# Working through a nanobody interface on hexosaminidase, change by change

The target is hexosaminidase; the sequence shown may be one domain of it.

Target sequence: MINTVPQIVPQPKSVNFMGRWFSFDGFSNMPCFLVRTFSIPKGSWTIEKVEKQGCGISIEEGKVKIWGNSNIAYATIIQLLMQKKDALPEIVIEESFRFSFRGYHLDIARGGVPTVSTFKDILNWLFLLKYNYFAIYLEDLFP

Starting nanobody (VHH), the first parent sequence: EVQLVESGGGLVQAGGSLRLSCVASGINISNHVLAWYRQPPGNERDWVATIALGLTMYADSVKGRFTVSRDNAKNTLYLQMNSLEPEDTATYYCWDLQHNIWGQGTLVTVSS

Predicted complex (target, then binder):
């Protein structure tokens, strides 16, 4: 329960949690659209892109290093922030490439078009949960 | 027919607790991304909590007070709400990402 290994979805290739959490006051350099979309506080922590094989993140006090696909790395950081207020774990996460296709299909022909607000929520969850394909399905509309 | 039906809302005094239920029919929700949202009177809909497999996520305003869970055998999503405050007054909706389906809502009123 408390101090359990943080959960990440989809399941990463590996998670190495060092057993401690750091106080988190926000990022100084997270992209503005993510800050607005997910209400991420501005603070002293930094994100640094590094050269490394694969895709993943590592977290040390005051700094998150990311490599590979930045969108996947940011999604992982935000999943962690949504689990625990004002803290980030000391952790190394390596993402899996085995499930490279994660698709979502929105059927607007029968259920109608979602509201703008609902559509934004769908896109935000697709990003956060690491979907990489989005299709809008239209049925035949001709008699 | 795919439906989500919320229940368990009502009037409760500040500091009290309620458990909301969202029963799904026409779909199996066991591996779905499911969320609770709420709409306070006169305000926009706000995200409350999400469950995705074993990952649970919460809005800052409810962390430590609310717990989202799922009972796969009953095809039901739950929201346990503790230490309720008047600011929690809202209509609560469940939502299934995979089908983009909303329930009809259940009203929660928290009095001082």
């Amino acid at each position: 329960m408390i101090n359990t290994v943080p959960q990440i979805v989809p399941q990463p290739k590996s998670v190495n949690f060092m057993g401690r959490w750091f106080s988190f006051d926000g990022f100084s350099n997270m992209p503005c659209f993510l800050v607005r979309t997910f209400s991420i506080p501005k603070g002293s922590w930094t994100i640094e892109k590094v050269e490394k094989q694969g895709c993943g993140i590592s977290i040390e006090e005051g700094k998150v290093k990311i490599w590979g696909n930045s969108n996947i790395a940011y999604a992982t950081i935000i999943q962690l922030l949504m689990q625990k207020k004002d803290a980030l774990p000391e952790i190394v996460i390596e993402e899996s490439f085995r499930f490279s296709f994660r698709g979502y299909h929105l059927d607007i022909a029968r259920g109608g078009v979602p509201t703008v607000s609902t559509f934004k929520d769908i896109l935000n969850w697709l990003f956060l949960l690491k979907y990489n394909y989005f299709a809008i399905y239209l049925e035949d509309l001709f008699p | 027919e795919v439906q989500l039906v919320e229940s368990g809302g009502g009037l409760v005094q500040a500091g009290g607790s309620l458990r909301l239920s969202c029963v799904a029919s026409g779909i199996n929700i066991s591996n779905h991304v499911l969320a609770w949202y709420r709409q306070p009177p006169g305000n926009e809909r706000d995200w409350v909590a999400t469950i995705a497999l074993g990952l649970t996520m919460y809005a800052d305003s409810v962390k430590g007070r609310f717990t989202v869970s799922r009972d796969n055998a009953k095809n039901t999503l739950y929201l346990q709400m503790n230490s309720l405050e008047p600011e929690d007054t809202a209509t609560y909706y469940c939502w299934d990402l995979q089908h983009n389906i909303w329930g009809q809502g259940t009203l929660v009123t928290v009095s001082s």

Every structure and binding outcome below was computed by structure prediction; nothing here was measured.

## The CDR2 loop: positions 52, 53, 54 and 58

The first variant carried G54→E. G54 sits in the binder's CDR2 and has no side chain to offer; it only just reached the target's Q7. It is binding to the target that was assessed for the G54→E variant, and the variant was predicted to bind more strongly than the parent sequence, so E54 was carried forward. The new side chain packed against Q7. A likely reason is simple reach: a long polar side chain can cover a polar target residue that glycine leaves mostly exposed.

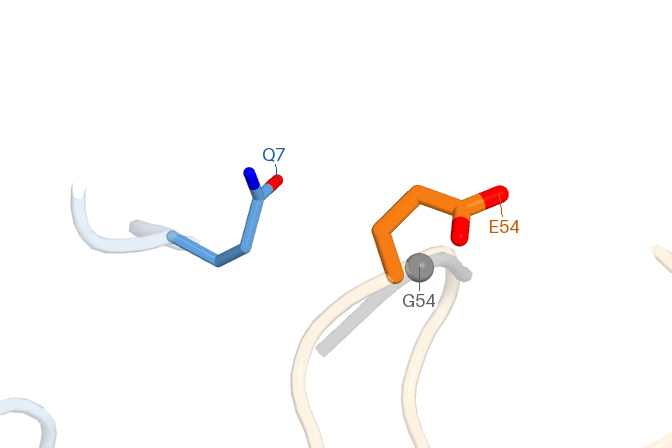
Close-up of G54→E, with the old side chain in gray, the new one in orange and the target's Q7 in blue. The close-ups each come from a single predicted structure, whose polar contacts are dashed; a bond that most other predictions lack is treated as absent in the text.

Next came Y58→R, at the end of CDR2. Y58 paired with the target's M82 through a hydrogen bond between the two backbones. Predicted binding of the target by this binder after Y58→R deteriorated badly, and the parent sequence stayed as it was. The binder shifted in the model, R58 had no lasting target contact, and Y37 lost its hydrogen bond to W125 while L55 came away from Q7 and V9. The target has lysines nearby, K84 and K85, so a second positive charge was probably unwelcome here.

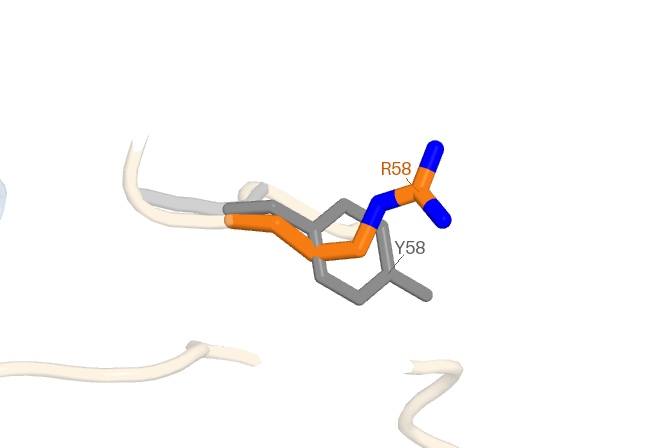
Close-up of Y58→R, with the old binder laid onto the new pose; no target residue is close enough to be drawn.

The third variant was A52→F. A52 is a small CDR2 residue that rested against the target's L129. A52→F was predicted to weaken binding to the target, so alanine stayed. F52 actually touched more of the target, meeting V9, W125 and L129, but the pose moved. V33 traded L129 for W125, and Y37 lost both its packing on D121 and its hydrogen bond to W125. The large ring probably needed more room than the original pose allowed.

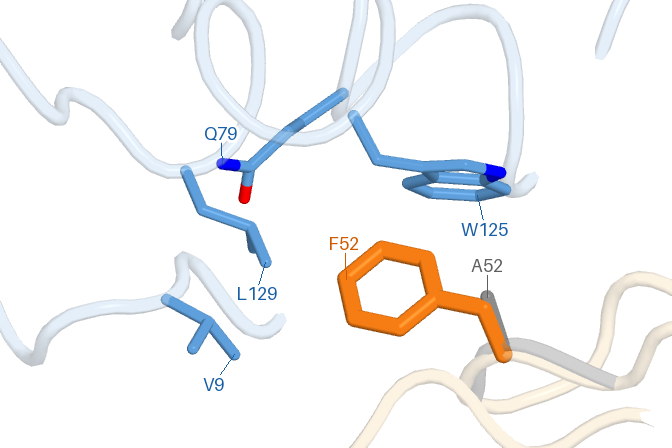
Close-up of A52→F, with the old binder laid onto the new pose and target residues V9, Q79, W125 and L129.

Then two neighbors changed together: L53→E/E54→Q. L53 made only slight contact with the target's V9, while E54 packed on Q7. Introduce L53→E/E54→Q and what you get is a predicted improvement in binding; both changes were carried forward. E53 now packed on V9, and Q54 kept the Q7 contact. Polar side chains may simply suit this edge better than leucine did, but the pair was tested as a unit, so neither change can claim the gain.

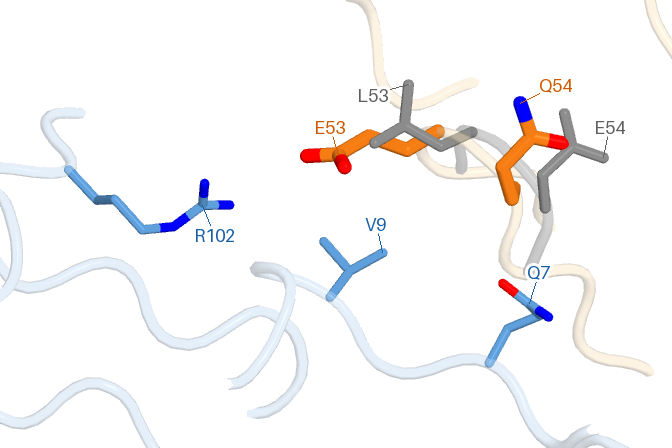
Close-up of L53→E/E54→Q, with target residues Q7, V9 and R102.

## CDR1 position 28, then L55 and N100

N28→T was a change in CDR1, at a residue with no steady contact with the target. The N28→T variant was predicted to bind about as strongly as the parent sequence, which was kept. T28 made no steady contact either. One polar residue replaced another away from the interface, so a flat result is unsurprising.

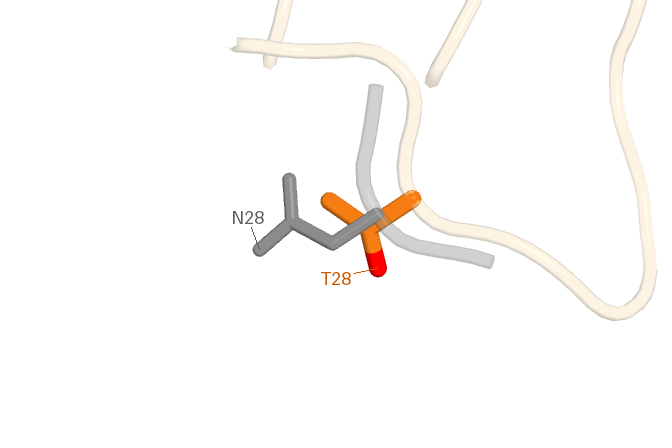
Close-up of N28→T; no target residue is close enough to be drawn.

The following variant joined L55→G/N100→S. L55, in CDR2, packed on the target's Q7, V9, Q79 and Q83; N100, in CDR3, packed on I122. Predicted binding of the target after L55→G/N100→S deteriorated sharply, and the parent sequence was retained. G55 kept only faint contact with Q7 and V9, S100 moved to P114, and the whole pose shifted. Y37 lost its contacts with D121, and E53 lost V9. New CDR3 contacts with T118, D121 and Y104 did not compensate. Removing the leucine side chain plausibly cost a good deal of packing, though the pairing hides how much N100→S contributed.

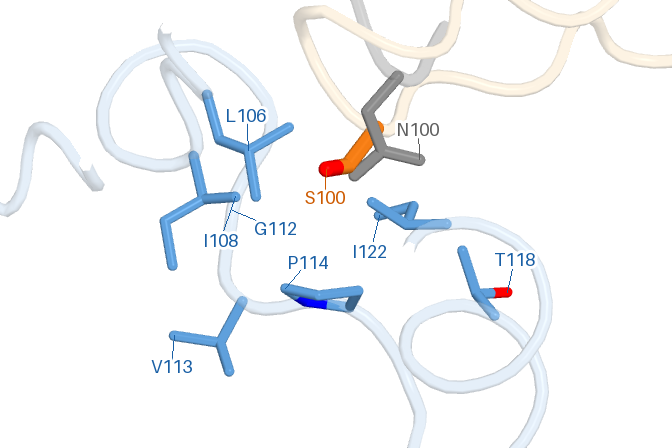
Close-up of the N100→S part of this variant, with target residues L106, I108, G112, V113, P114, T118 and I122.

## CDR2 again: T50, L55 and E53

T50→S was a small trim. T50 packed on the target's W125, and the change removes one methyl group. T50→S was predicted to weaken binding to the target, and threonine stayed. S50 still packed on W125, but nearby M57 lost its contact with Q79. The missing methyl may leave the packing beside the tryptophan a little looser.

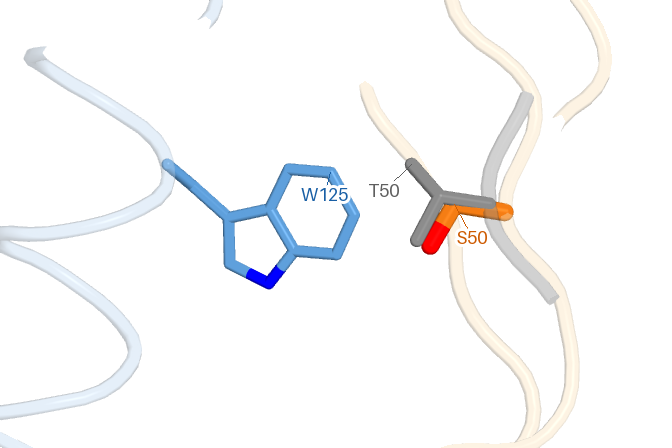
Close-up of T50→S, with target residue W125.

L55→F kept position 55 hydrophobic but made it bulkier and aromatic. The leucine it replaced touched Q7, V9, Q79 and Q83. Introduce L55→F and what you get is a large predicted decline in binding, so leucine was kept. F55 held all four of those contacts. The losses were next door: Q54 left Q7, M57 left Q79, and the backbone pairing of Y58 with M82 disappeared. The bigger ring probably fit only at its neighbors' expense.

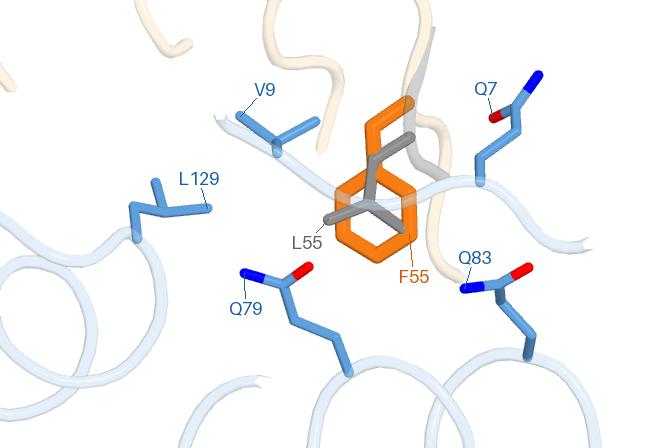
Close-up of L55→F, with target residues Q7, V9, Q79, Q83 and L129.

E53→W came next, replacing the glutamate that packed on V9. The E53→W variant was predicted to bind less strongly than the parent sequence, and E53 stayed. W53 packed on both V9 and the target's R102, so contact count alone would have misled you. One plausible reason is charge: glutamate is negative and suits the neighborhood of a positive arginine, whereas tryptophan is neutral.

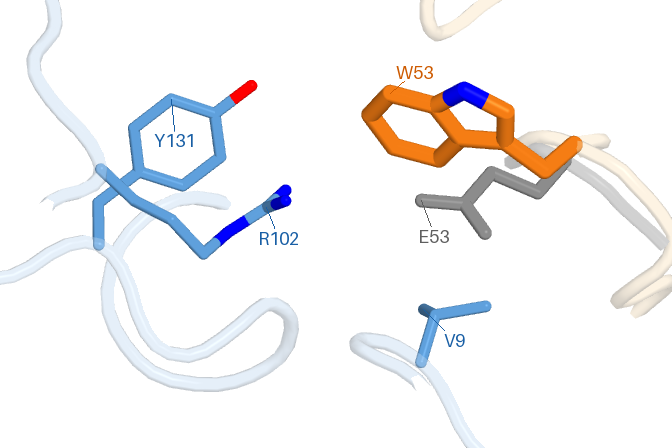
Close-up of E53→W, with target residues V9, R102 and Y131.

## CDR3 and its CDR2 neighbors

N100→F tested a large aromatic in CDR3, where N100 packed on I122. Predicted binding of the target by this binder after N100→F deteriorated severely, and asparagine was kept. The model did not settle on a placement for F100 that could be trusted, so there are no new contacts to interpret. Phenylalanine is bulkier and less polar than asparagine, but which difference mattered can't be told from this.

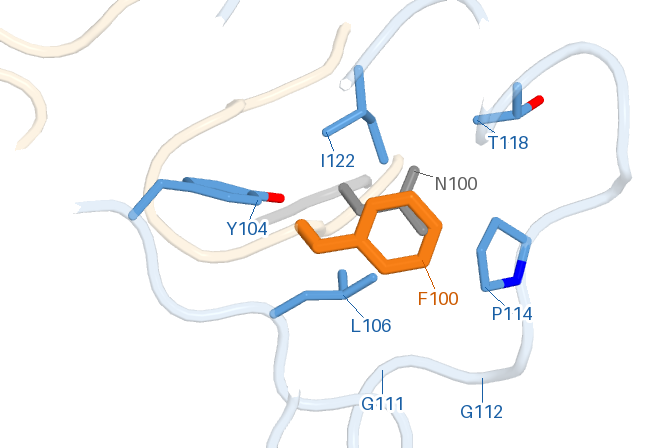
Close-up of N100→F, with target residues Y104, L106, G111, G112, P114, T118 and I122.

T56→I/L97→P changed both loops. T56, in CDR2, only grazed M82 and Q83. L97, in CDR3, packed on Y104 and I122, and its backbone hydrogen-bonded to Y104. T56→I/L97→P was predicted to weaken binding to the target greatly, and neither change was kept. I56 had no steady contact. P97 packed on Y104 and W125, but lost I122 and the backbone hydrogen bond. Q98 picked up backbone hydrogen bonds to Y104 and D107, while Y37 lost D121 and W125 and L55 lost Q7. Proline has no backbone N–H to give, and its stiff ring may have rearranged the loop; still, the two changes were not separated.

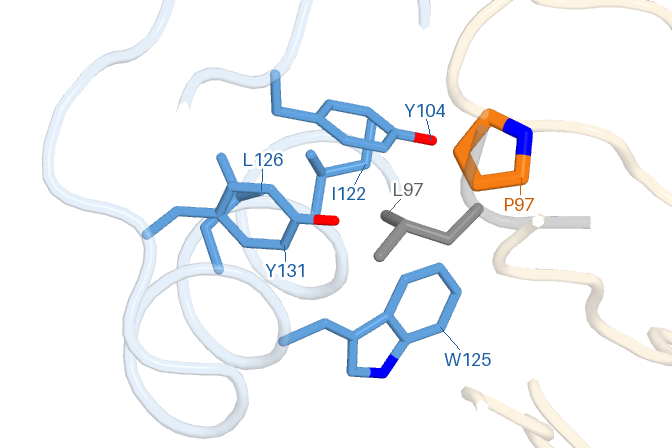
Close-up of the L97→P part of this variant, with target residues Y104, I122, W125, L126 and Y131.

L55→Y/L97→V altered two of the leucines already described: L55 on Q7, V9, Q79 and Q83, and L97 on Y104 and I122. Introduce L55→Y/L97→V and what you get is a steep predicted decline in binding, so both leucines stayed. Neither new side chain was placed with any confidence, which leaves the contacts silent on the cause and on how the two changes share it.

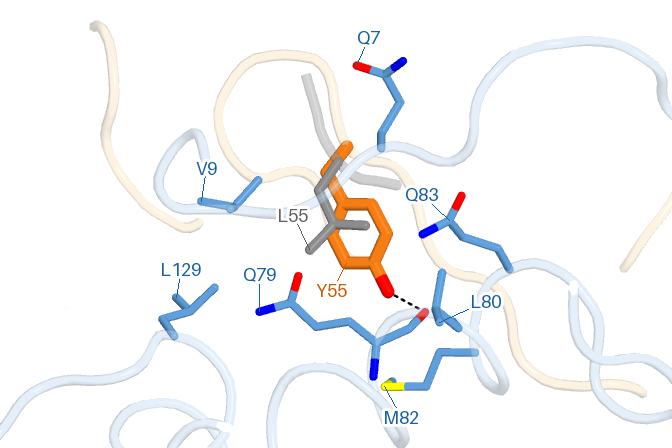
Close-up of the L55→Y part of this variant, with target residues Q7, V9, Q79, L80, M82, Q83 and L129.

## M57, Q54 and L55 along the glutamines

Q54→S/M57→Y paired two CDR2 positions. Q54 packed on Q7, and M57 on Q79, M82 and W125. The Q54→S/M57→Y variant was predicted to bind far less strongly than the parent sequence, which was kept. S54 only skimmed Q7, and Y57 kept M82 and W125 but not Q79. L55 also came off Q79 and Q83, and Y37 lost its hydrogen bond to W125. A new salt bridge from D60 to the target's K85 didn't rescue it. Serine is shorter than glutamine, and tyrosine is more rigid than methionine; either could have contributed.

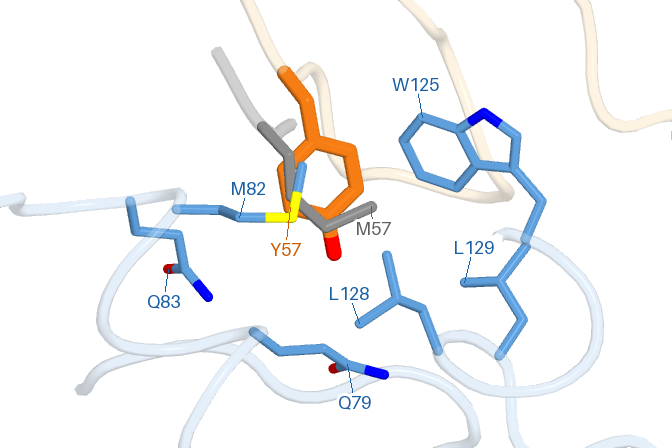
Close-up of the M57→Y part of this variant, with target residues Q79, M82, Q83, W125, L128 and L129.

L55→Q swapped the leucine on Q7, V9, Q79 and Q83 for a polar side chain of similar length. Predicted binding of the target by this binder after L55→Q deteriorated markedly, and leucine was retained. Q55 did find polar partners, hydrogen-bonding to the backbone of I8 and to Q11, and it still packed on V9. E53 even gained a salt bridge with R102. But Q7, Q79 and Q83 were lost at position 55, along with A52's contact with L129 and Y37's hydrogen bond to D121. Burying a polar amide probably cost more than its new bonds repaid.

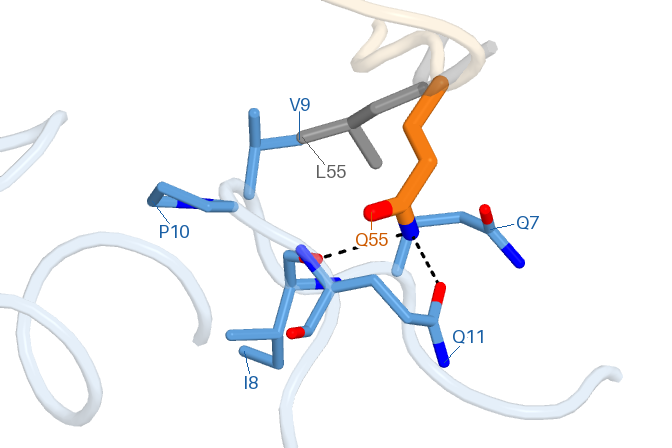
Close-up of L55→Q, with the old binder laid onto the new pose and target residues Q7, I8, V9, P10 and Q11.

Q54→T/M57→L revisited the pair at 54 and 57, again starting from Q54 on Q7 and M57 on Q79, M82 and W125. Q54→T/M57→L was predicted to weaken binding to the target, though not drastically, and the parent sequence stayed. T54 formed a hydrogen bond to Q7. L57 kept M82 and W125 but lost Q79, and backbone contacts to M82 (from Y58) and L81 (from K63) vanished. Leucine is shorter than methionine, which may explain the lost reach to Q79; the separate effect of Q54→T is unknown.

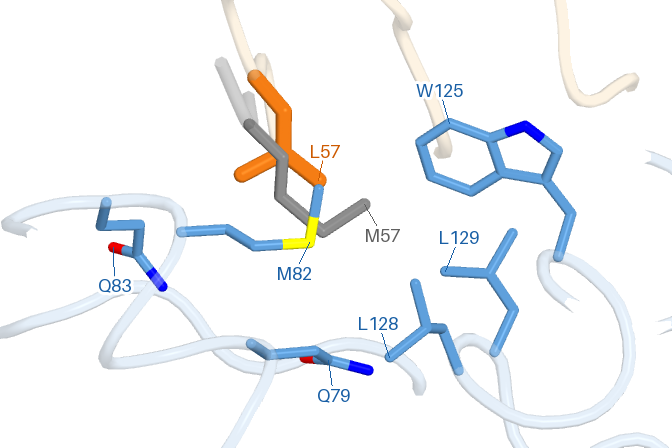
Close-up of the M57→L part of this variant, with target residues Q79, M82, Q83, W125, L128 and L129.

## Between W125 and Y104

T50→S/N100→Q combined the earlier serine with a longer amide in CDR3. T50 packed on W125 and N100 on I122. Introduce T50→S/N100→Q and what you get is a large predicted decline in binding, and neither change was kept. S50 stayed on W125, while Q100 left I122 for Y104 and L106. Y37 lost its hydrogen bond to W125, W47 lost M82, and M57 lost Q79. T50→S alone had looked less damaging, so N100→Q, by itself or in combination, probably added to the harm; its extra length is a possible cause.

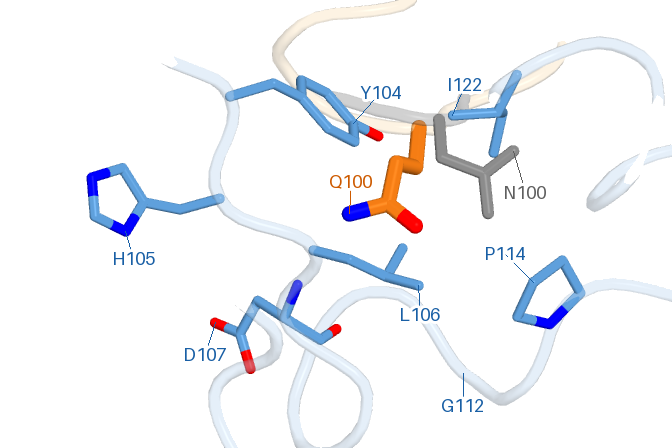
Close-up of the N100→Q part of this variant, with target residues Y104, H105, L106, D107, G112, P114 and I122.

V33→T/L55→Y joined CDR1 to CDR2. V33 packed on L129, and L55 on its usual Q7, V9, Q79 and Q83. The V33→T/L55→Y variant was predicted to bind much less strongly than the parent sequence, which remained in place. T33 kept L129, but Y55 held only Q7 and V9. A52 lost L129, M57 lost Q79, and Y37 lost its hydrogen bond to D121. Tyrosine's bulk and polar hydroxyl both make it a poor stand-in for leucine, although V33→T may have played a part.

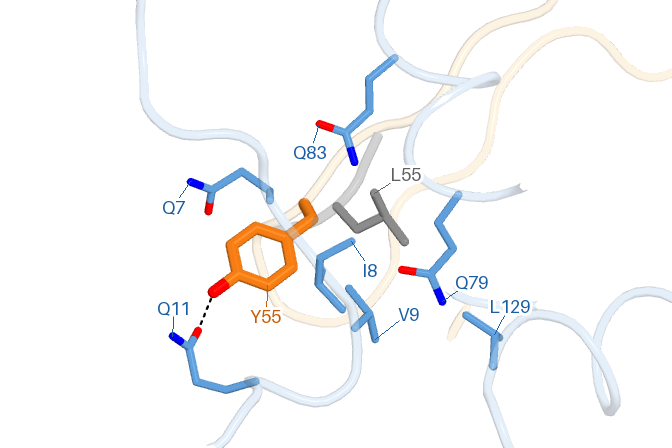
Close-up of the L55→Y part of this variant, with target residues Q7, I8, V9, Q11, Q79, Q83 and L129.

L97→A shortened the CDR3 leucine that packed on Y104 and I122. Predicted binding of the target by this binder after L97→A deteriorated heavily, so L97 stayed. The backbone hydrogen bond to Y104 survived, but the side chain's packing was gone. Q98 and W95 gained contacts, while Y37 lost D121 and W125. With the backbone bond intact, the lost hydrophobic bulk is the likelier culprit.

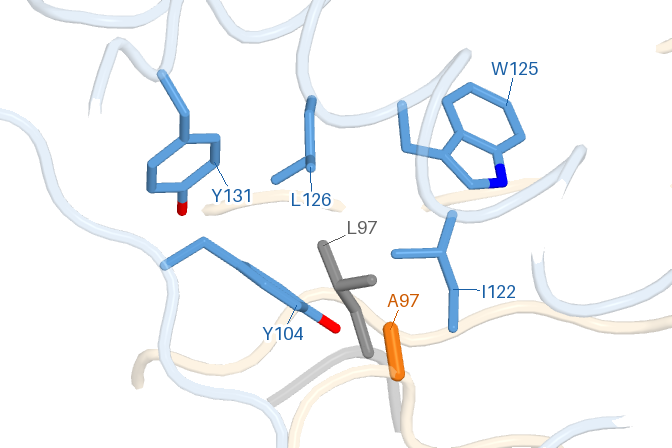
Close-up of L97→A, with target residues Y104, I122, W125, L126 and Y131.

## The complete interface

The best design overall was the one carrying L53→E/G54→Q relative to the starting nanobody, and it was predicted to bind far more strongly than that start.

Final sequence: EVQLVESGGGLVQAGGSLRLSCVASGINISNHVLAWYRQPPGNERDWVATIAEQLTMYADSVKGRFTVSRDNAKNTLYLQMNSLEPEDTATYYCWDLQHNIWGQGTLVTVSS

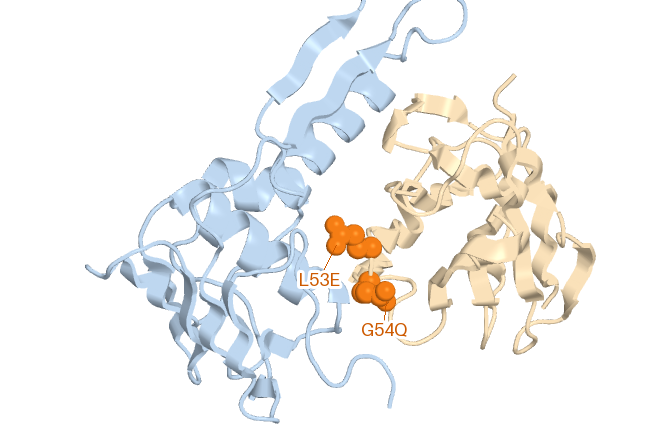
The whole final complex, with the target in pale blue, the binder in pale orange and the side chains that differ from the start as orange spheres.

## What this target wants from a binder

The predictions favor a compact hydrophobic side chain at position 55, against Q7, V9, Q79 and Q83. Leucine outperformed phenylalanine and glutamine in single changes, and the glycine and tyrosine variants, all tested with partners, pointed the same way. Position 97 also favors leucine over Y104 and I122: alanine was much worse alone, and proline and valine fared badly in pairs.

At the edge near Q7 and V9, polar side chains are favored. Glutamate beat glycine at 54, and E53 with Q54 did better still, though their shares are unresolved. Tryptophan at 53 was worse despite touching more.

Around W125, keep T50 and a small residue at 52. M57 looks worth keeping for its reach to Q79, but both of its replacements came with a change at 54. N100 is best left alone: phenylalanine was far worse by itself, while serine and glutamine were tested only in company. Avoid arginine at 58, close to the target's lysines and next to a valuable backbone pairing with M82.

Y37, W47, K63 and W95 also touch the target but were never changed, so their importance is only inferred. The broader lesson is to judge a change by what its neighbors lose, as well as by what the new side chain gains.